The starting design was an 89-residue helical minibinder against an anti-sigma factor antagonist from Acaryochloris. None of the binders described here was made or tested; their structures and binding effects were all computed.

Target sequence: MSYVVFQPADLIDGISTSELRTEVNDALADGVKTILIDLKDVTFMNSSAIGALVATLKSVRGEGGTLSLCSLSDQVRLIFELTKMDRIFDIYGDCREFMQKNSISAS

Starting design: SEAERALAKLFDQLFVYGYRGDVRGFARAPIRWLKLLAAEFGDEEDYDEDLENEEAMRIYAEFAKKFKDLAIKNYSEREMERMAERLGL

Structure prediction before any mutation:
Amino acid sequence: MSYVVFQPADLIDGISTSELRTEVNDALADGVKTILIDLKDVTFMNSSAIGALVATLKSVRGEGGTLSLCSLSDQVRLIFELTKMDRIFDIYGDCREFMQKNSISAS
Amino acid sequence: SEAERALAKLFDQLFVYGYRGDVRGFARAPIRWLKLLAAEFGDEEDYDEDLENEEAMRIYAEFAKKFKDLAIKNYSEREMERMAERLGL
Repeated sequence: MSYVVFQPADLIDGISTSELRTEVNDALADGVKTILIDLKDVTFMNSSAIGALVATLKSVRGEGGTLSLCSLSDQVRLIFELTKMDRIFDIYGDCREFMQKNSISAS
Repeated sequence: SEAERALAKLFDQLFVYGYRGDVRGFARAPIRWLKLLAAEFGDEEDYDEDLENEEAMRIYAEFAKKFKDLAIKNYSEREMERMAERLGL
């Protein structure tokens, strides 16, 4: 299975959220259908970040793809649980778990 | 998009109401959030419209306290005030 991993440095401001959306849309335009966003460096998500993630999910699903998240910090995980975002996103503990669950070679 | 902006606005309301300890305001925001998600993703299974139920209000009070703690940790007092002004709150 081919996939693309994005690891944003943060999602707090308009520049980082716009860059993420652009990169995902570019991957979709290139025919990539499996997208993983590794949130290991993201310690908080504001309204702009949440909006960008939902918009990205819509774009990926609109192209018939899948969007997954991994490496949620405790603070971000709490936000997702309180807002039920964990029910609309596929979430993994880390990139290794994503690869194992989707039968992708880790080495 | 219109849905993206609506979600962002509702998300900010959760922090403002939680920060202020306004449990009734907070309780209304989660239902609107869940309805917007259901409209976007077609899943309505957990949406409860009874905001005045005492048990539901205890749950929302607990959630509001958690959002207050998140707001204090991640926003300055001035940032919270500006957010409230943008929302008309």

Three binder helices met the target. On helix 1, E4 formed a salt bridge with the target's R21, D12 hydrogen-bonded to its S47, and F11 lay among its N46, S47, I50 and I79. On helix 2, W33 sat against target I50, T83 and M85, while F41 covered the patch around target V54 and L57. Helix 3 gathered F63, K66 and F67 around target L82, and placed L70 and N74 beside target Q75. Mutations below always refer to the binder.

## Round 1: D43T

When introduced into the starting design, D43T improved predicted binding. The aspartate, in a loop, had no stable contact with the target, and the threonine only grazed target R87 and I88. Elsewhere, binder E4 lost contact with target G51, and binder F41 with target R61. These contacts did not explain the gain. The variant became the current lead.

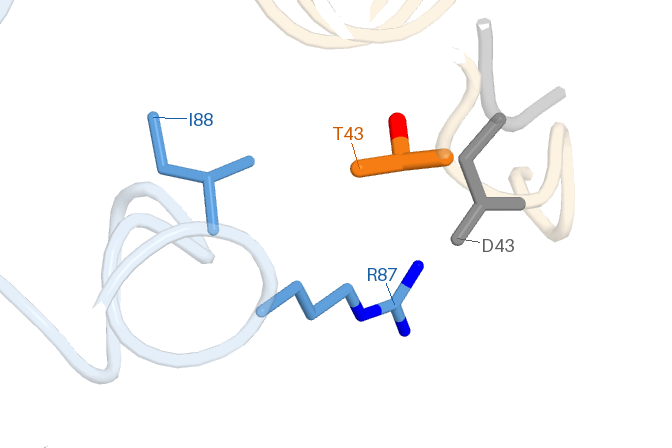
D43T near target R87 and I88, with the old side chain in gray, the new one in orange and target residues in blue. These views use one predicted model apiece and draw its polar contacts as dashes; the text goes by what most predictions agree on, which may be fewer bonds.

## Round 2: N74M

The bottom line on N74M was far poorer predicted binding. On helix 3, the asparagine had rested against target F44 and hydrogen-bonded to target Q75; methionine kept only the F44 contact. Packing also shifted elsewhere, with some contacts gained but binder W33 parting from target I50 and M85. The longer side chain may have unsettled the wider fit, and N74 stayed.

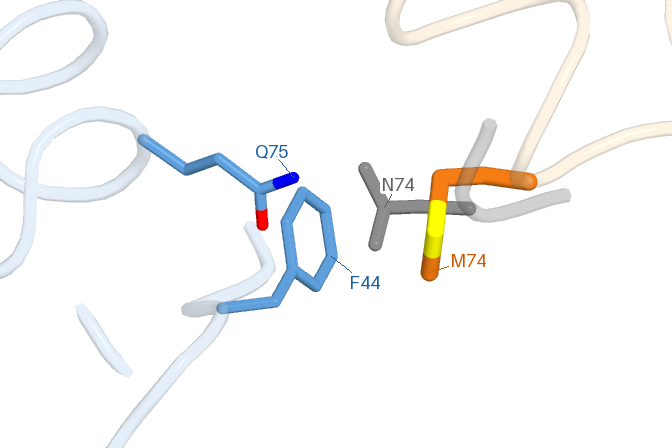
N74M beside target F44 and Q75.

## Round 3: L7F and K66L

When L7F and K66L were introduced, the modelled complex was tighter. On helix 1, F7 met target V54 just as leucine had. On helix 3, L66 kept the lysine's contact with target L78's neighbor L82 and added L78 itself, plausibly because a nonpolar side chain suited that pair of leucines. Binder E4, L37 and L70 also gained contacts with target G51, I88 and I79, respectively. Neither mutation could be credited alone, and both entered the current lead.

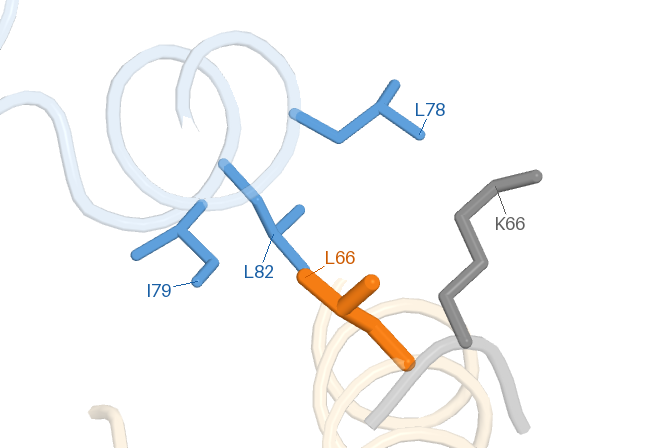
K66L with target L78, I79 and L82.

## Round 4: F63D and L66F

Against the current lead, the variant with F63D and L66F lost on predicted affinity. Both positions lay on helix 3. F66 reached target I79 as well as L78 and L82, but D63 only brushed target L82, where the phenylalanine had packed. Placing a carboxylate beside a hydrophobic patch was a likely cost, although the larger residue at 66 could also have contributed. Neither was kept.

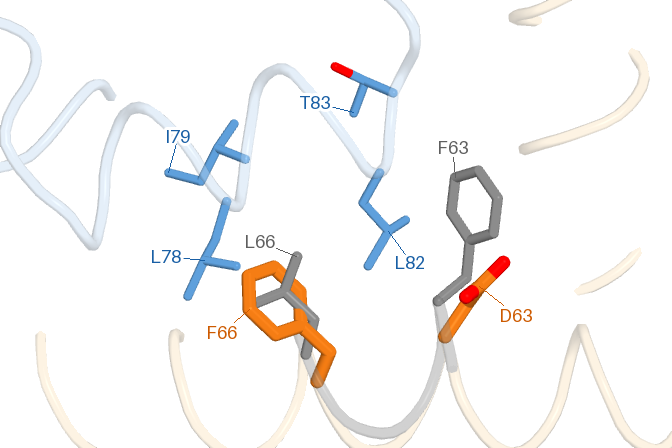
F63D and L66F with target L78, I79, L82 and T83.

## Round 5: L70E

As a result of L70E, predicted affinity fell sharply. This helix 3 leucine had been nestled against target F44, Q75 and I79. The variant could not be placed reliably on the target, so its contacts were unknown, but burying a charge among largely nonpolar neighbors would probably be costly. L70 remained.

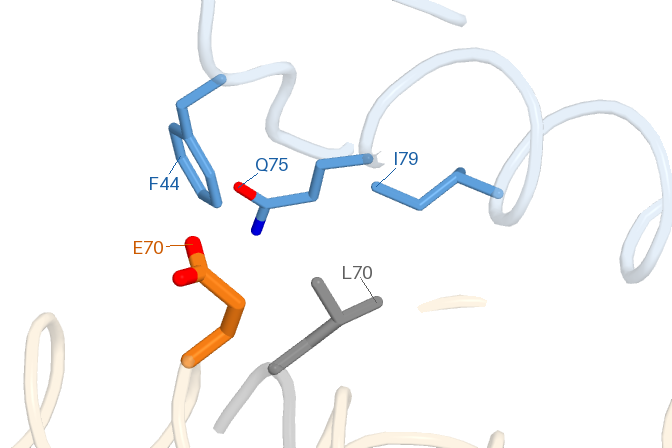
L70E with target F44, Q75 and I79.

## Round 6: L37R and E40P

Introduced together, L37R and E40P severely impaired predicted binding. On helix 2, L37 had leaned on target K84 and I88, and E40 had formed a salt bridge with target K58. No trustworthy arrangement emerged for the variant. Arginine would bring positive charge near a target lysine, while proline would remove the salt bridge and might distort the helix. Either could have been responsible, and both were dropped.

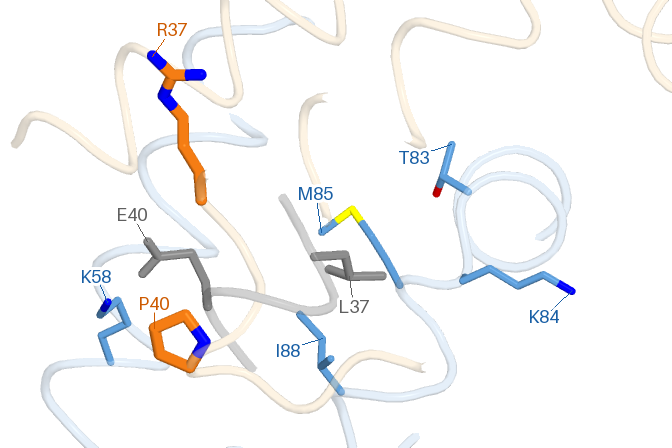
L37R and E40P, laid onto the earlier design's pose, with target K58, T83, K84, M85 and I88.

## Round 7: D12E

The verdict on D12E was much poorer predicted binding. The helix 1 aspartate had hydrogen-bonded to target S47, whereas the glutamate's placement was uncertain. Since the charge was unchanged, the result suggested that this site depended on side-chain reach, with little room for an extra methylene. D12 was retained.

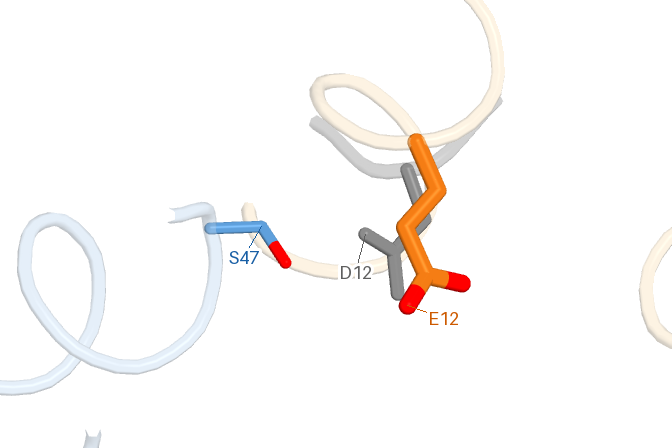
D12E beside target S47.

## Round 8: F41Y

With F41Y in place, the modelled complex was far weaker. The helix 2 phenylalanine had sat among target V54, L57, K58 and I88, and the variant's binding geometry was unresolved. Tyrosine adds only a hydroxyl, which may have been too bulky or too polar for this mostly hydrophobic patch. The current lead kept F41.

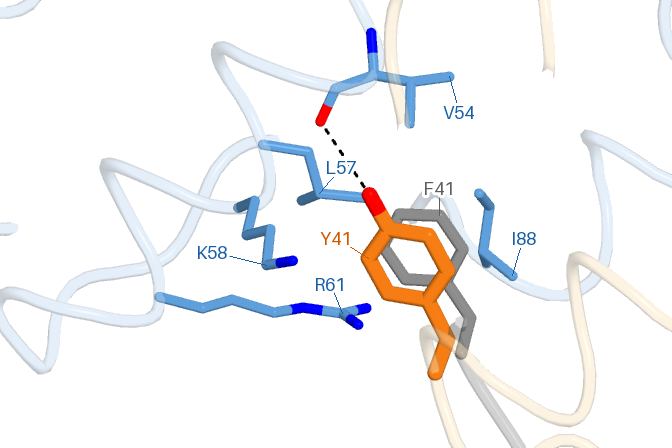
F41Y among target V54, L57, K58, R61 and I88.

## Round 9: F11I and F63L

The variant with F11I and F63L lost heavily to the current lead on predicted affinity. On helix 1, I11 still touched target S47 and I50 but no longer reached N46 or I79. On helix 3, L63 preserved the contact with target L82. Gains elsewhere, including a hydrogen bond from binder K73 to target Q75, did not compensate. The short, branched isoleucine may have fitted poorly, but losing the ring at 63 could also have mattered. Both were set aside.

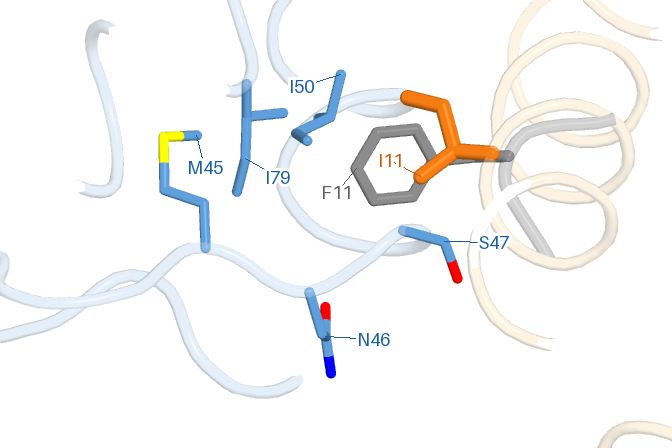
F11I with target M45, N46, S47, I50 and I79.

## Round 10: E4Y

Following E4Y, computed affinity decreased steeply. Tyrosine kept this helix 1 position against target G51 and A55 but gave up the salt bridge with target R21. Because the packing survived, the lost charge pair was the likeliest explanation. E4 stayed.

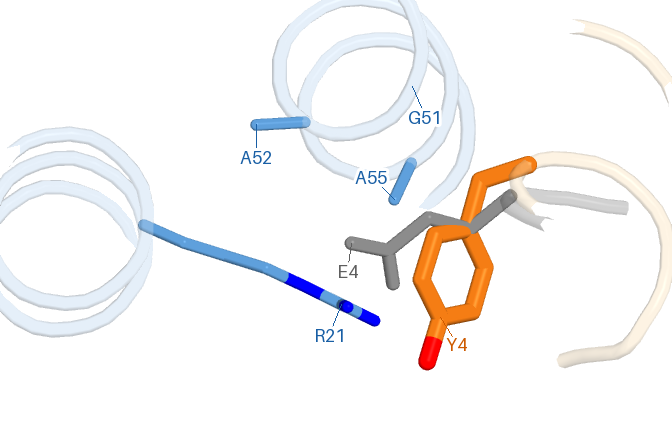
E4Y with target R21, G51, A52 and A55.

## Round 11: N74K

When introduced into the current lead, N74K greatly impaired predicted binding. In that lead's model, N74 lay against target F44 without the earlier hydrogen bond to target Q75. The lysine variant had no dependable placement. A long, charged side chain may have been hard to accommodate beside the aromatic ring, and it was not adopted.

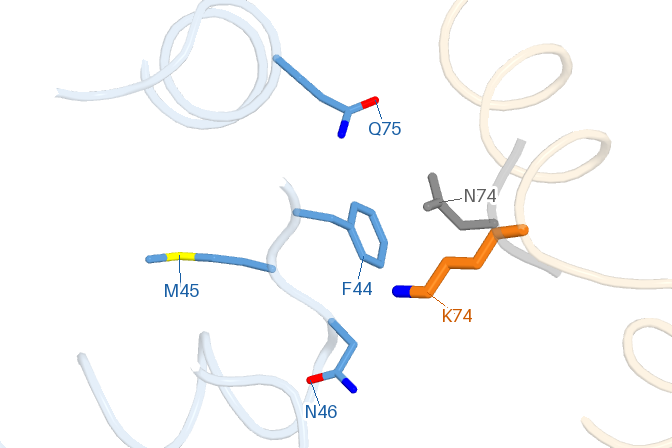
N74K, superimposed on the earlier design's pose, with target F44, M45, N46 and Q75.

## Round 12: N74Q

The bottom line on N74Q was far poorer modelled binding. Whether glutamine preserved the contact with target F44 was unclear, as the complex could not be modelled with confidence. Even keeping the amide was not enough. Methionine, lysine and glutamine differ in chemistry but are all longer than asparagine, which pointed to a size limit here. N74 was kept.

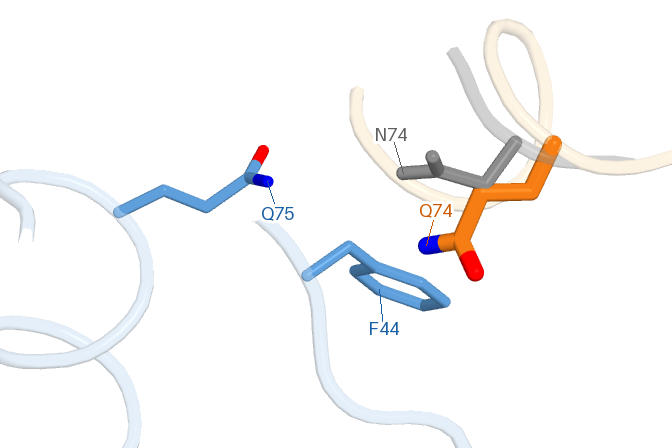
N74Q, laid onto the earlier design's pose, with target F44 and Q75.

## Round 13: F41R

When F41R was introduced, the predicted complex was much weaker. The ring that had covered target V54, L57, K58 and I88 was gone, and no reliable contacts could be assigned to the arginine. Together with the tyrosine result, this suggested that the patch favored a wholly nonpolar partner. F41 remained.

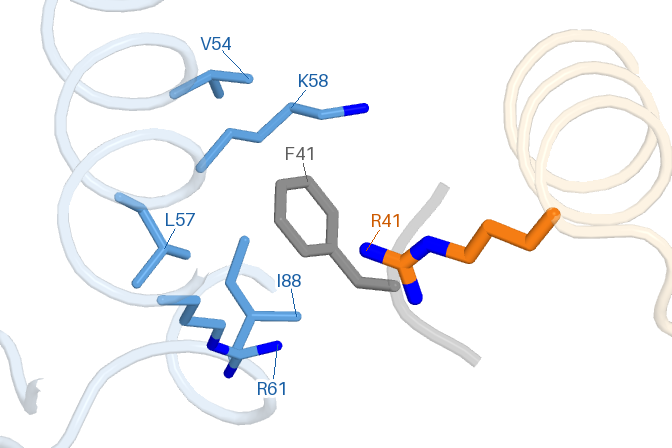
F41R, superimposed on the earlier design's pose, with target V54, L57, K58, R61 and I88.

## Round 14: D12L

Against the current lead, the D12L variant lost by a wide margin on predicted affinity. Its position on the target was uncertain, but a leucine side chain cannot reproduce the aspartate's hydrogen bond to target S47. Read alongside D12E, this implied a need for both polarity and short reach. The aspartate stayed.

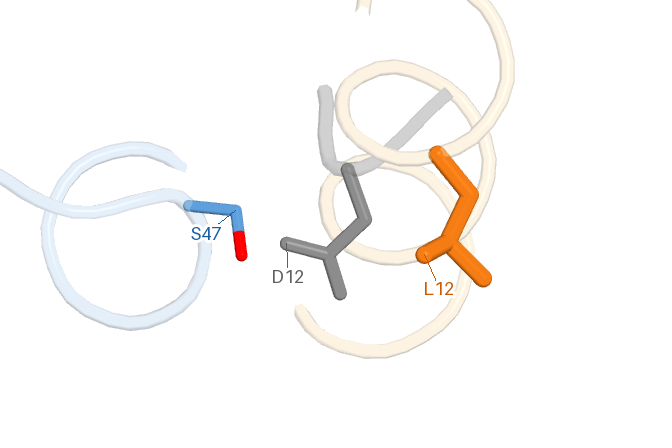
D12L beside target S47.

## Round 15: E44R and L66K

As a result of E44R and L66K, predicted affinity decreased. Binder loop position 44 made no lasting target contact with either side chain. At 66, leucine had packed against target L78 and L82, whereas the restored lysine only skimmed L78. This agreed with round 3 in favoring leucine, although the charge reversal at 44 could not be ruled out. Neither mutation was carried forward.

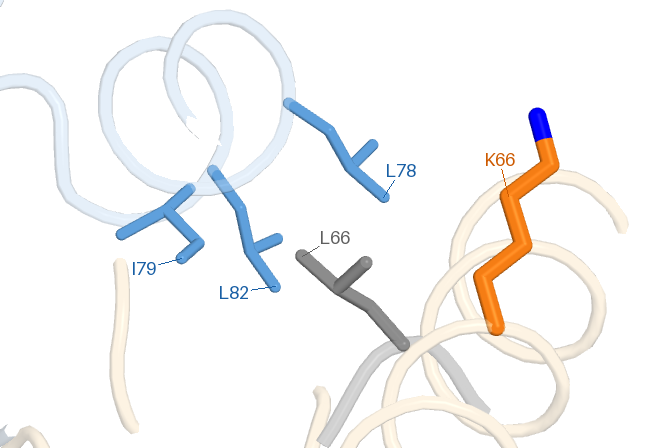
L66K with target L78, I79 and L82.

## Round 16: P30Y

When introduced into the current lead, P30Y greatly improved predicted binding. The helix 2 proline had made no consistent contact, whereas tyrosine hydrogen-bonded to the backbone of target L82. The salt bridge with target R87 passed from binder D46 to binder E45, which also met target K84, and binder K73 regained contact with target Q75. The new hydrogen bond probably helped, and removing proline may also have steadied the helix. This variant became the current lead.

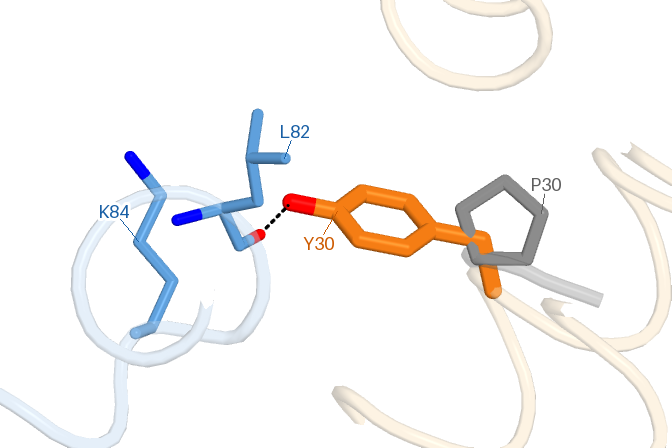
P30Y with target L82 and K84.

## Round 17: M57Y

The verdict on M57Y was that predicted binding was essentially unaffected. Neither methionine nor tyrosine at this helix 3 position engaged the target in any sustained way, which likely explained the tie. The current lead kept M57.

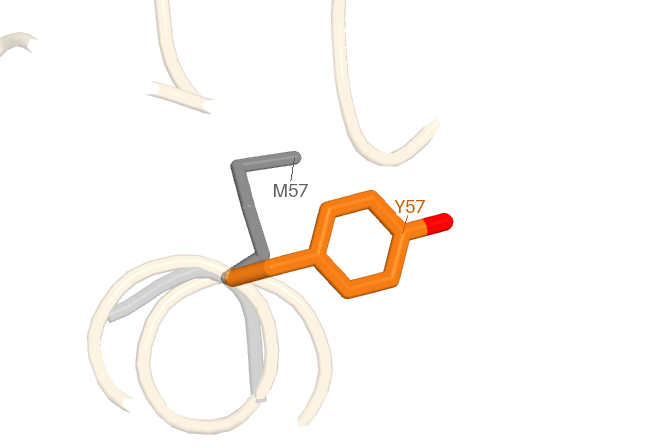
M57Y, with no target residue close enough to be drawn.

## Round 18: F11Q

With F11Q introduced, the modelled complex was about as tight as before. Glutamine kept the contacts with target S47 and I50, lost those with N46, I79 and T83, and added a hydrogen bond to the backbone of target M45. Binder W33 also lost contact with target I50. The new bond may have offset the reduced packing, so a ring did not appear essential here. F11 was nevertheless retained.

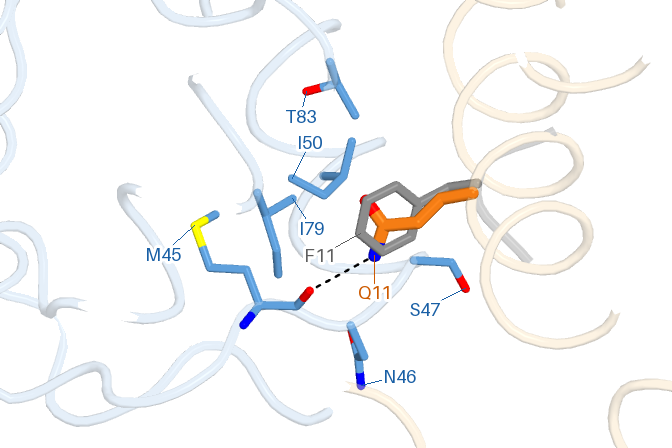
F11Q with target M45, N46, S47, I50, I79 and T83.

## The final design

The best design was the round 16 variant, carrying L7F, P30Y, D43T and K66L. It was predicted to bind far better than the starting design, and its interface was modelled with confidence.

Final sequence: SEAERAFAKLFDQLFVYGYRGDVRGFARAYIRWLKLLAAEFGTEEDYDEDLENEEAMRIYAEFAKLFKDLAIKNYSEREMERMAERLGL

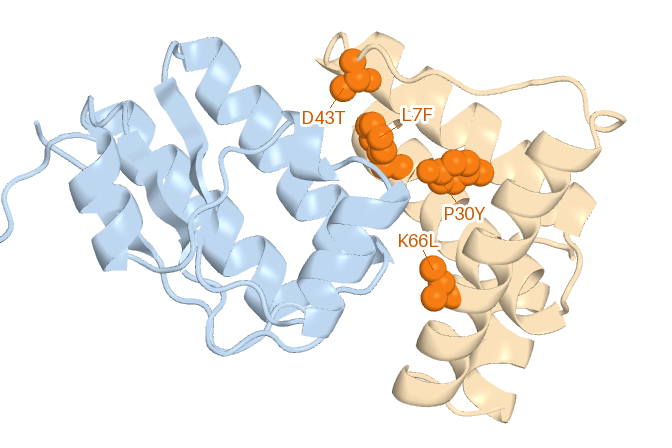
The whole final complex, with the target in pale blue, the binder in pale orange and side chains that differ from the start as orange spheres.

## What this target wants

The predictions favored nonpolar binder side chains on two target patches: F41 against V54, L57 and I88, and F63, L66 and L70 along L78, I79 and L82. The evidence was clearest for F41 and L70, since positions 63 and 66, like 7, 37 and 40, changed only in pairs. Binder W33, F15 and F67 also sat in the interface but were never varied.

Around that packing, the models preferred specific polar partners: binder E4 for target R21, the short D12 for target S47, the compact N74 beside target F44 and Q75, and Y30 reaching the backbone of target L82. Binder position 11 accepted either phenylalanine or a hydrogen-bonding glutamine, and threonine was preferred to aspartate at 43 for no evident structural reason.

The predictions argued against adding charge or polarity at binder position 41, putting a charge at 70, lengthening the side chains at 12 or 74, and giving up the acidic residues at 4 or 12. Even mutations as conservative as D12E, F41Y and N74Q carried large predicted losses.